A site that sets a hydrophobic patch between acidic and basic residues asks a binder to cover nonpolar surface without leaving the neighboring charges poorly paired. The helices of an HPt domain-containing protein from Thiothrix posed this problem for a nanobody (VHH).

Target sequence: MTAHSPINATTYAELQEIMADEFAEIIDFFITDTESSLKLLQHCVDTQDSAQVGTICHKLKSSSKIIGAFELAEFTRLLEDYKDHQNQTAAALHISQMREEFSRVLTWLKQQPAIA

Starting nanobody: EVQLVESGGGVVQPGGSLRLSCAASGFTSSLSVMYWYRQAAGIERELIAAINIYGNTKYVDSVKGRFTISRDNSENTMYLQMNSLRAEDTGLYYCARTFMGLDVDDPREADIDSWGQGTLVTVSS

The target's patch included Leu15, Ile18, Met19, Ile26, Phe29, Phe30 and Ile66, bordered by Glu22 and Glu25 and by His58 and Lys59. Residues are numbered sequentially along each chain, without an antibody numbering scheme. Each variant was made from and compared with the baseline, the best design up to that point. All structures and outcomes are computational predictions, and real binding may differ.

## Variant 1: Y54G/R108Y

Binder Tyr54 in CDR2 had rested on target Ile18, while Arg108 in CDR3 had lain against target His58 and hydrogen-bonded to it. The variant ranked far worse. It could not be placed reliably on the target, perhaps because two separate contact points were disturbed at once.

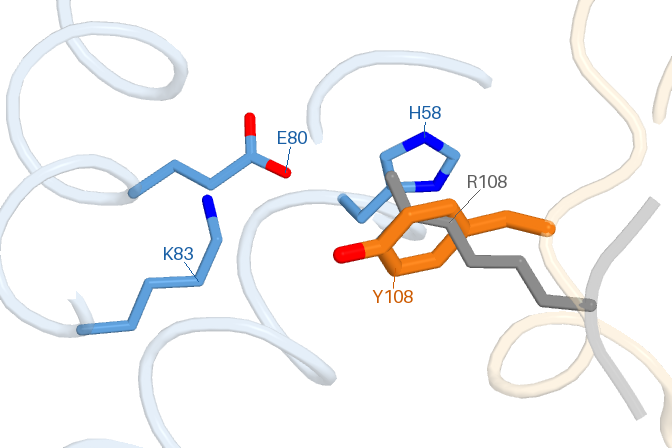
R108Y is shown with target His58, Glu80 and Lys83, with the old side chain in gray, the new one in orange and target residues in blue. In every panel, a dashed line is a polar contact in that particular model; a bond that most other predictions lack is treated as absent in the text.

## Variant 2: S29G/L31E

In CDR1, Ser29 had hydrogen-bonded to target Glu22, and Leu31 had nestled among target Leu15, Met19, Ile26 and Ile66. Predicted affinity decreased. Gly29 made no persistent contact, and Glu31 kept only Ile26 of those partners while lying close to Glu22. A carboxylate probably suited neither the nonpolar surface nor the nearby negative charge.

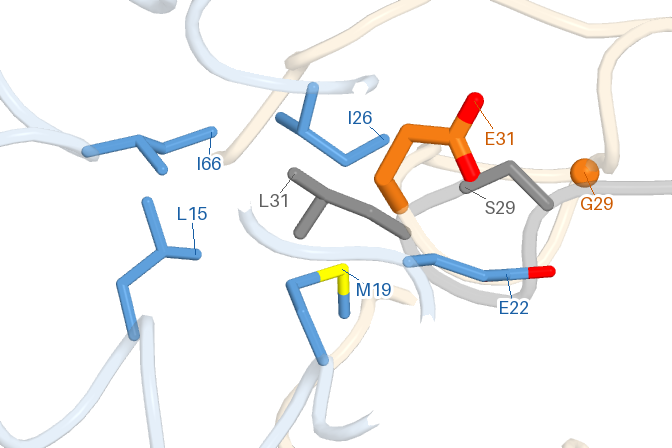
L31E and S29G are shown with target Leu15, Met19, Glu22, Ile26 and Ile66.

## Variant 3: S30Y/I53V

Binder Ser30 had formed side-chain and backbone hydrogen bonds with target Glu22, and Ile53 had leaned on target Ile18. This pair underperformed in silico. Tyr30 retained the backbone bond and lay against target Met19 and Glu22, while the shorter Val53 only grazed Ile18. Either the lost serine bond or the thinner packing could have been responsible.

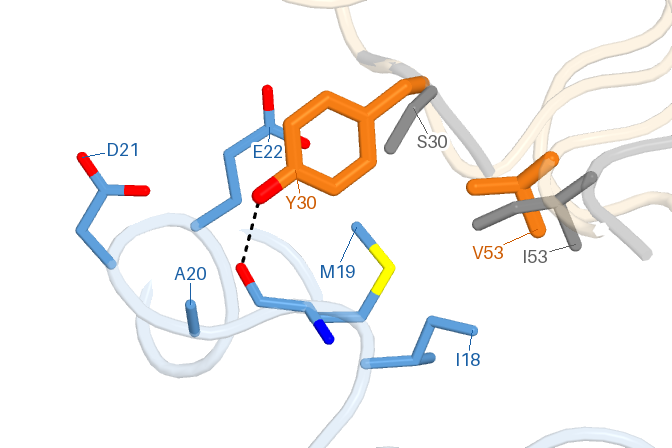
S30Y and I53V are shown with target Ile18, Met19, Ala20, Asp21 and Glu22.

## Variant 4: Y54N/D111G

Binder Tyr54 had covered target Ile18, and Asp111 in CDR3 had hydrogen-bonded to target His58 while resting against Lys59. The substitutions were predicted to destabilize the complex severely. No dependable binding mode emerged, so the cost of removing the ring could not be separated from that of removing the carboxylate.

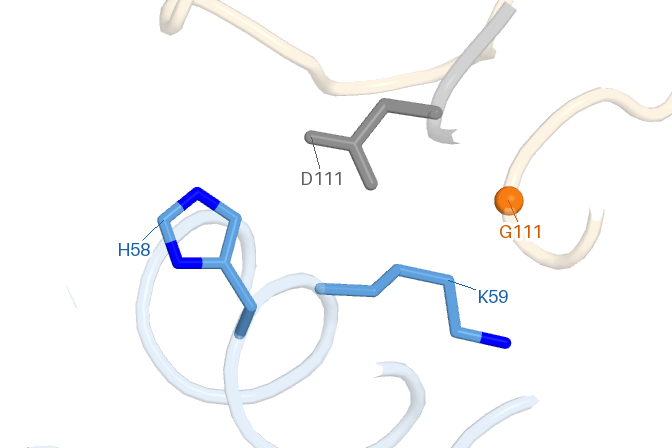
D111G is shown with target His58 and Lys59.

## Variant 5: M100I/R108H

Met100 in CDR3 had reached target Ile26, Phe29, Phe30, Ser63 and Ile66, and binder Arg108 had engaged target His58. Predicted affinity decreased sharply, and the nanobody's position became uncertain. Branched isoleucine may have fitted poorly where flexible methionine lay, and histidine may have lacked arginine's reach.

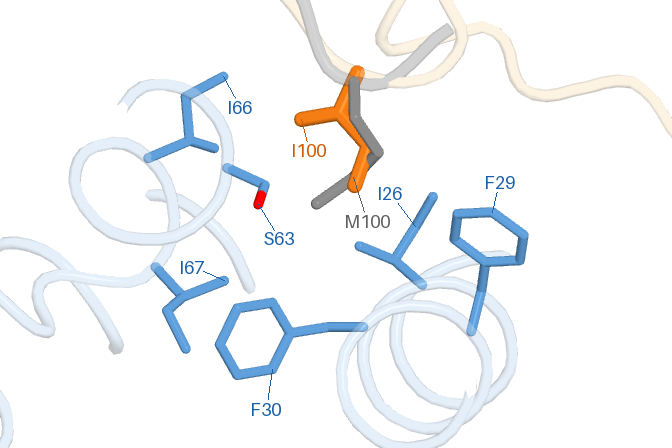
M100I is shown with target Ile26, Phe29, Phe30, Ser63, Ile66 and Ile67.

## Variant 6: Y54I/M100T

These substitutions replaced binder Tyr54, the partner of target Ile18, and Met100, which had spanned the patch from target Ile26 to Ile66. The result ranked far below the baseline and gave no trustworthy arrangement of the chains. Short, polar threonine was plausibly a poor replacement for methionine, although the missing ring may also have mattered.

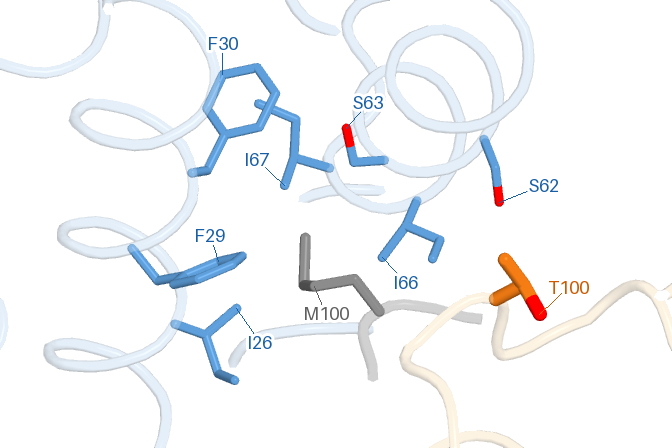
M100T, laid onto the earlier design's pose, is shown with target Ile26, Phe29, Phe30, Ser62, Ser63, Ile66 and Ile67.

## Variant 7: L31V/D111P

Binder Leu31 had contacted target Leu15, Met19, Ile26 and Ile66, and Asp111 had engaged target His58 and Lys59. The variant ranked worse. Pro111 touched both of the latter but made no hydrogen bond, although binder Arg108 and Glu109 gained backbone bonds to His58. Target Ile26 lost its packing with binder positions 31, 99 and 100, which may have helped outweigh those gains.

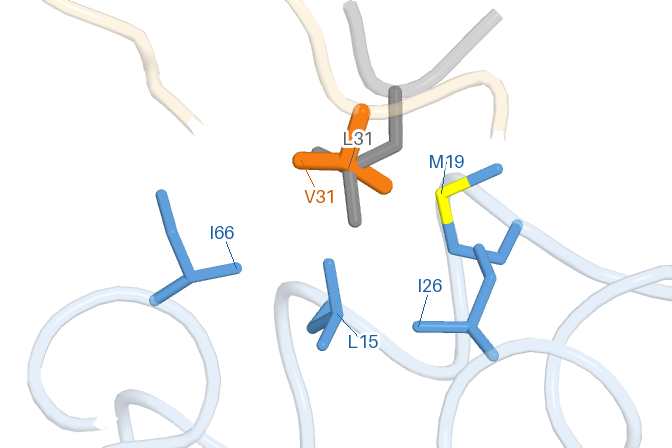
L31V is shown with target Leu15, Met19, Ile26 and Ile66.

## Variant 8: F27K/L31I

Phe27 in CDR1 had made no lasting target contact, whereas Leu31 had sat in the hydrophobic patch. Together the substitutions were predicted to destabilize the complex. Lys27 formed a salt bridge with target Glu25, but Ile31 missed target Leu15, binder Met100 lost target Phe30, and binder Ser29 lost its bond to Glu22. The new charge pair apparently did not compensate.

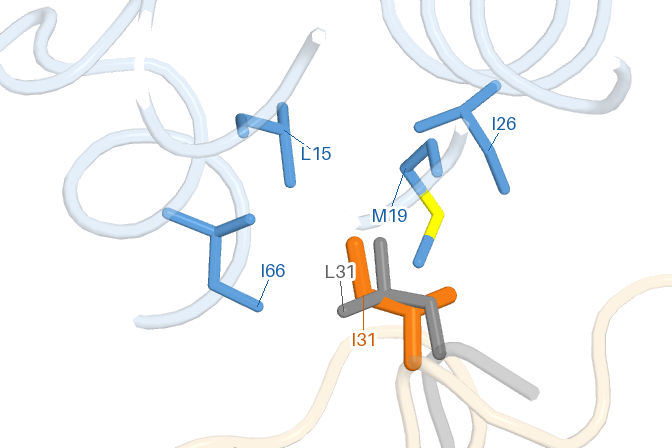
L31I is shown with target Leu15, Met19, Ile26 and Ile66.

## Variant 9: S29K/I53L

Binder Ser29 had bonded to target Glu22, and Ile53 had met target Ile18. Predicted affinity was essentially unchanged, and the baseline was retained. Lys29 only brushed Glu22, forming no salt bridge, and Leu53 skimmed target Leu15 and Ile18. Binder Ser30 lost a bond to Glu22 while Leu102 gained contact with target Lys65, so losses and gains may have cancelled.

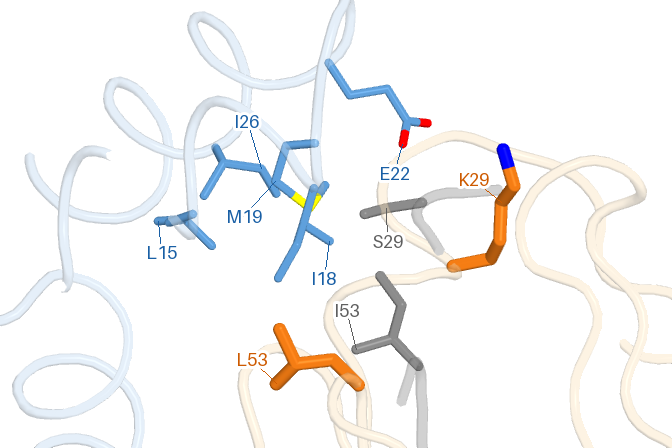
S29K and I53L are shown with target Leu15, Ile18, Met19, Glu22 and Ile26.

## Variant 10: T28S/Y54H

Binder Thr28 had lain at the fringe of target Glu22, and Tyr54 against target Ile18. The variant ranked about level with the baseline and was not kept. Ser28 stayed peripheral and His54 touched Ile18 lightly, while binder Asp113 gained a salt bridge with target Lys59. A smaller aromatic ring thus seemed tolerable at position 54.

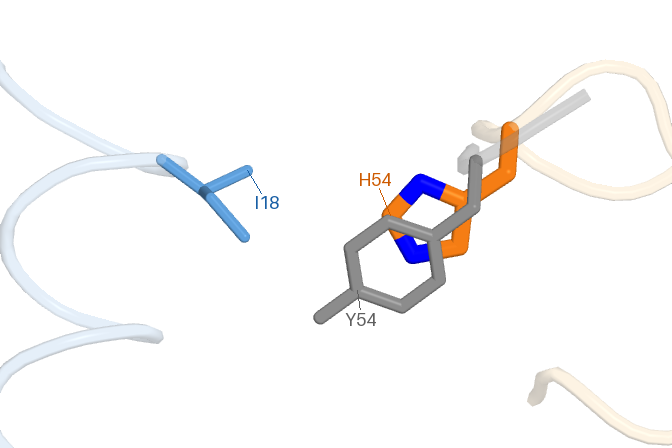
Y54H is shown with target Ile18.

## Variant 11: G101A

Gly101 in CDR3 had made only glancing contact with target Ser62 and Ile66. With alanine, predicted affinity increased, and G101A entered the baseline. The contacts did not explain the gain, since Ala101 touched the same residues just as lightly and binder Ile53 loosened from target Ile18. The methyl group may have restricted the loop's flexibility beside Met100.

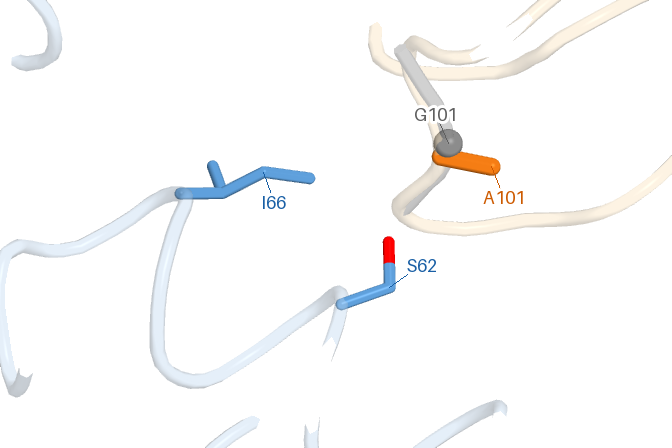
G101A is shown with target Ser62 and Ile66.

## Variant 12: I53L/A110G

Binder Ile53 now only skirted target Ile18 and Met19, and Ala110 in CDR3 scarcely reached target Thr55. The variant outperformed the baseline in silico, and both substitutions were carried forward. Leu53 and Gly110 made the same marginal contacts as their predecessors, leaving the gain unexplained and attributable to neither alone.

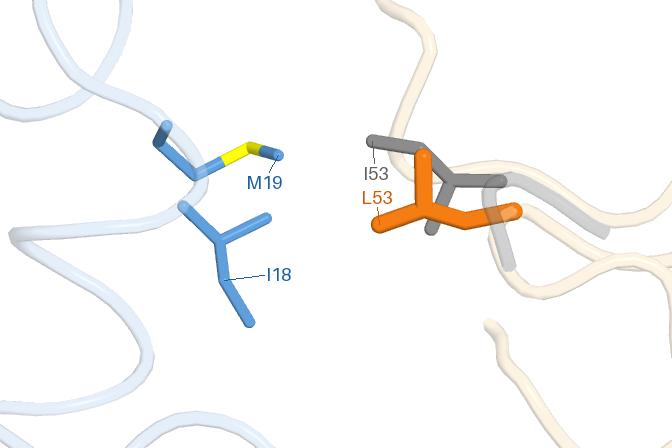
I53L is shown with target Ile18 and Met19.

## Variant 13: S29Y/L31V

In this baseline, binder Ser29 had bonded to target Glu22, and Leu31 had touched target Met19, Ile26 and Ile66. A large decrease in predicted affinity followed. Tyr29 found no stable partner, Val31 again fell short of Ile26, and binder Met100 lost target Phe30. The repeated loss of Ile26 suggested that valine was too short here.

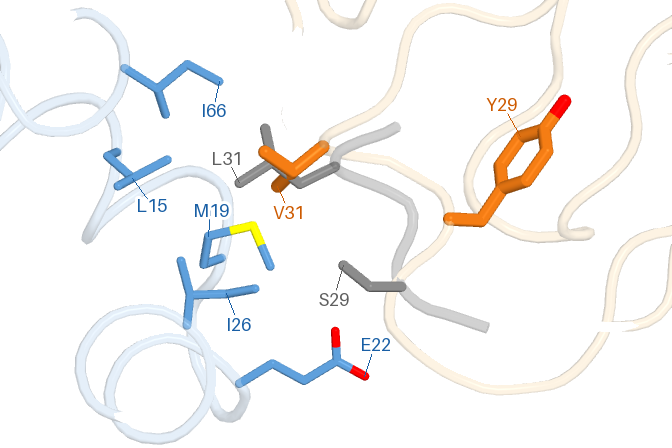
L31V and S29Y are shown with target Leu15, Met19, Glu22, Ile26 and Ile66.

## Variant 14: S29N/Y54F

Binder Ser29 had offered a hydrogen bond to target Glu22, and Tyr54 had lain on target Ile18. The pair was predicted to stabilize the complex and joined the baseline. Asn29 hydrogen-bonded to target Glu25 and the backbone of Glu22, and fitted against Glu22 and Ile26. Phe54 kept Ile18, suggesting that the hydroxyl was dispensable. Binder Leu53 also settled onto target Met19, although Leu31 lost target Ile66. The amide's wider network was a plausible source of the gain, but it was not tested alone.

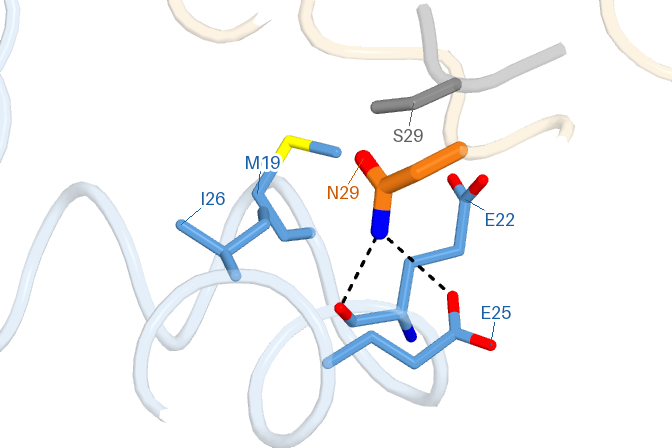
S29N is shown with target Met19, Glu22, Glu25 and Ile26.

## Variant 15: N29I/A101V

Binder Asn29 had linked target Glu22, Glu25 and Ile26, while Ala101 had sat just within reach of target Ser62 and Ile66. The variant ranked far worse and had no well-defined placement. Isoleucine could not supply the amide's hydrogen bonds, and valine may have crowded or strained CDR3.

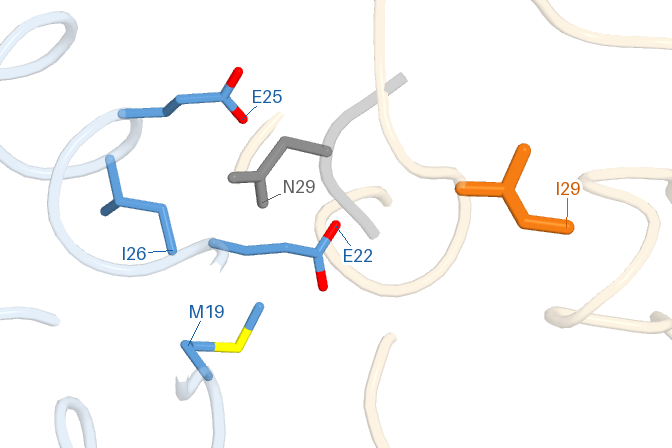
N29I, laid onto the earlier design's pose, is shown with target Met19, Glu22, Glu25 and Ile26.

## Variant 16: D111P

Binder Asp111 had hydrogen-bonded to target His58 and held target Lys59 through packing and a backbone hydrogen bond. This single substitution was predicted to destabilize the complex greatly. Pro111 kept only the packing on Lys59, while binder Arg108 lost His58 and Asn29 lost its bond to target Glu25. Proline lacks both a carboxylate and a backbone NH, and probably disrupted a polar network extending beyond its own position.

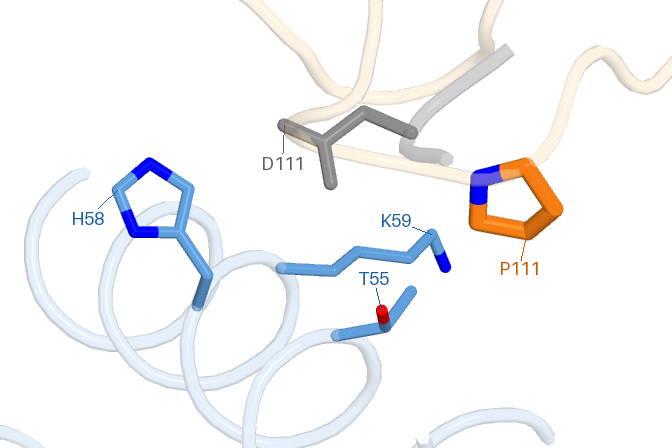
D111P is shown with target Thr55, His58 and Lys59.

## Variant 17: L31W/R108S

Binder Leu31 had rested on target Met19 and Ile26, and Arg108 had combined its target His58 contacts with a salt bridge to Glu80. The variant underperformed by a wide margin in silico, with no reliable bound structure. Tryptophan may have been too bulky, and serine too short and uncharged to replace arginine.

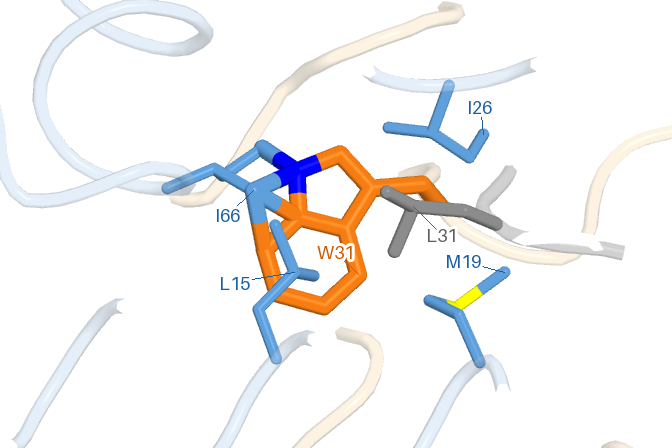
L31W is shown with target Leu15, Met19, Ile26 and Ile66.

## Final design and target preferences

The best design was variant 14, which carried S29N/I53L/Y54F/G101A/A110G. It ranked far better than the starting nanobody, and its interface was predicted with confidence.

Final nanobody: EVQLVESGGGVVQPGGSLRLSCAASGFTNSLSVMYWYRQAAGIERELIAAINLFGNTKYVDSVKGRFTISRDNSENTMYLQMNSLRAEDTGLYYCARTFMALDVDDPREGDIDSWGQGTLVTVSS

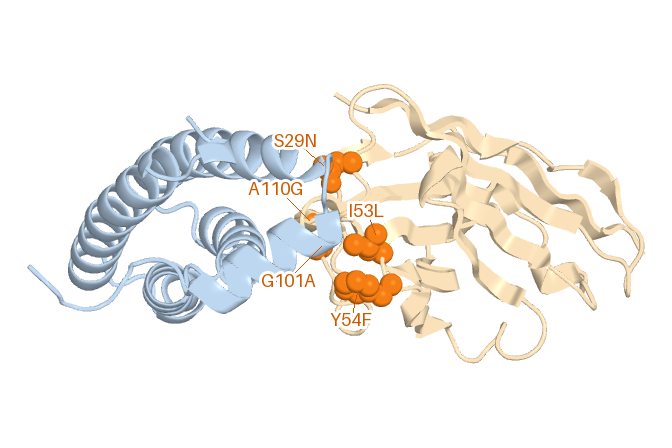
The whole final complex is shown with the target in pale blue, the binder in pale orange and the side chains that differ from the start as orange spheres.

On the hydrophobic patch, the predictions favored nonpolar side chains with reach and no β-branching: binder Leu31 against target Met19 and Ile26, and Met100 across target Ile26, Phe29, Phe30 and Ile66, supported by binder Phe99 and Leu102. They also favored an aromatic ring at binder position 54 over target Ile18, with Leu53 beside it, and alanine over glycine at 101.

At the borders, the predictions favored compact hydrogen-bonding residues, binder Asn29 and Ser30, facing the target's Glu22/Glu25 edge, and binder Arg108 and Asp111 facing target His58, Lys59 and Glu80.

The clearest substitution to avoid was proline at binder position 111. The predictions also disfavored charged, β-branched or bulky residues at 31, isoleucine or tyrosine at 29, loss of the ring at 54, and replacement of Ser30, Met100 or Arg108, although these preferences rested on paired substitutions and were less certain.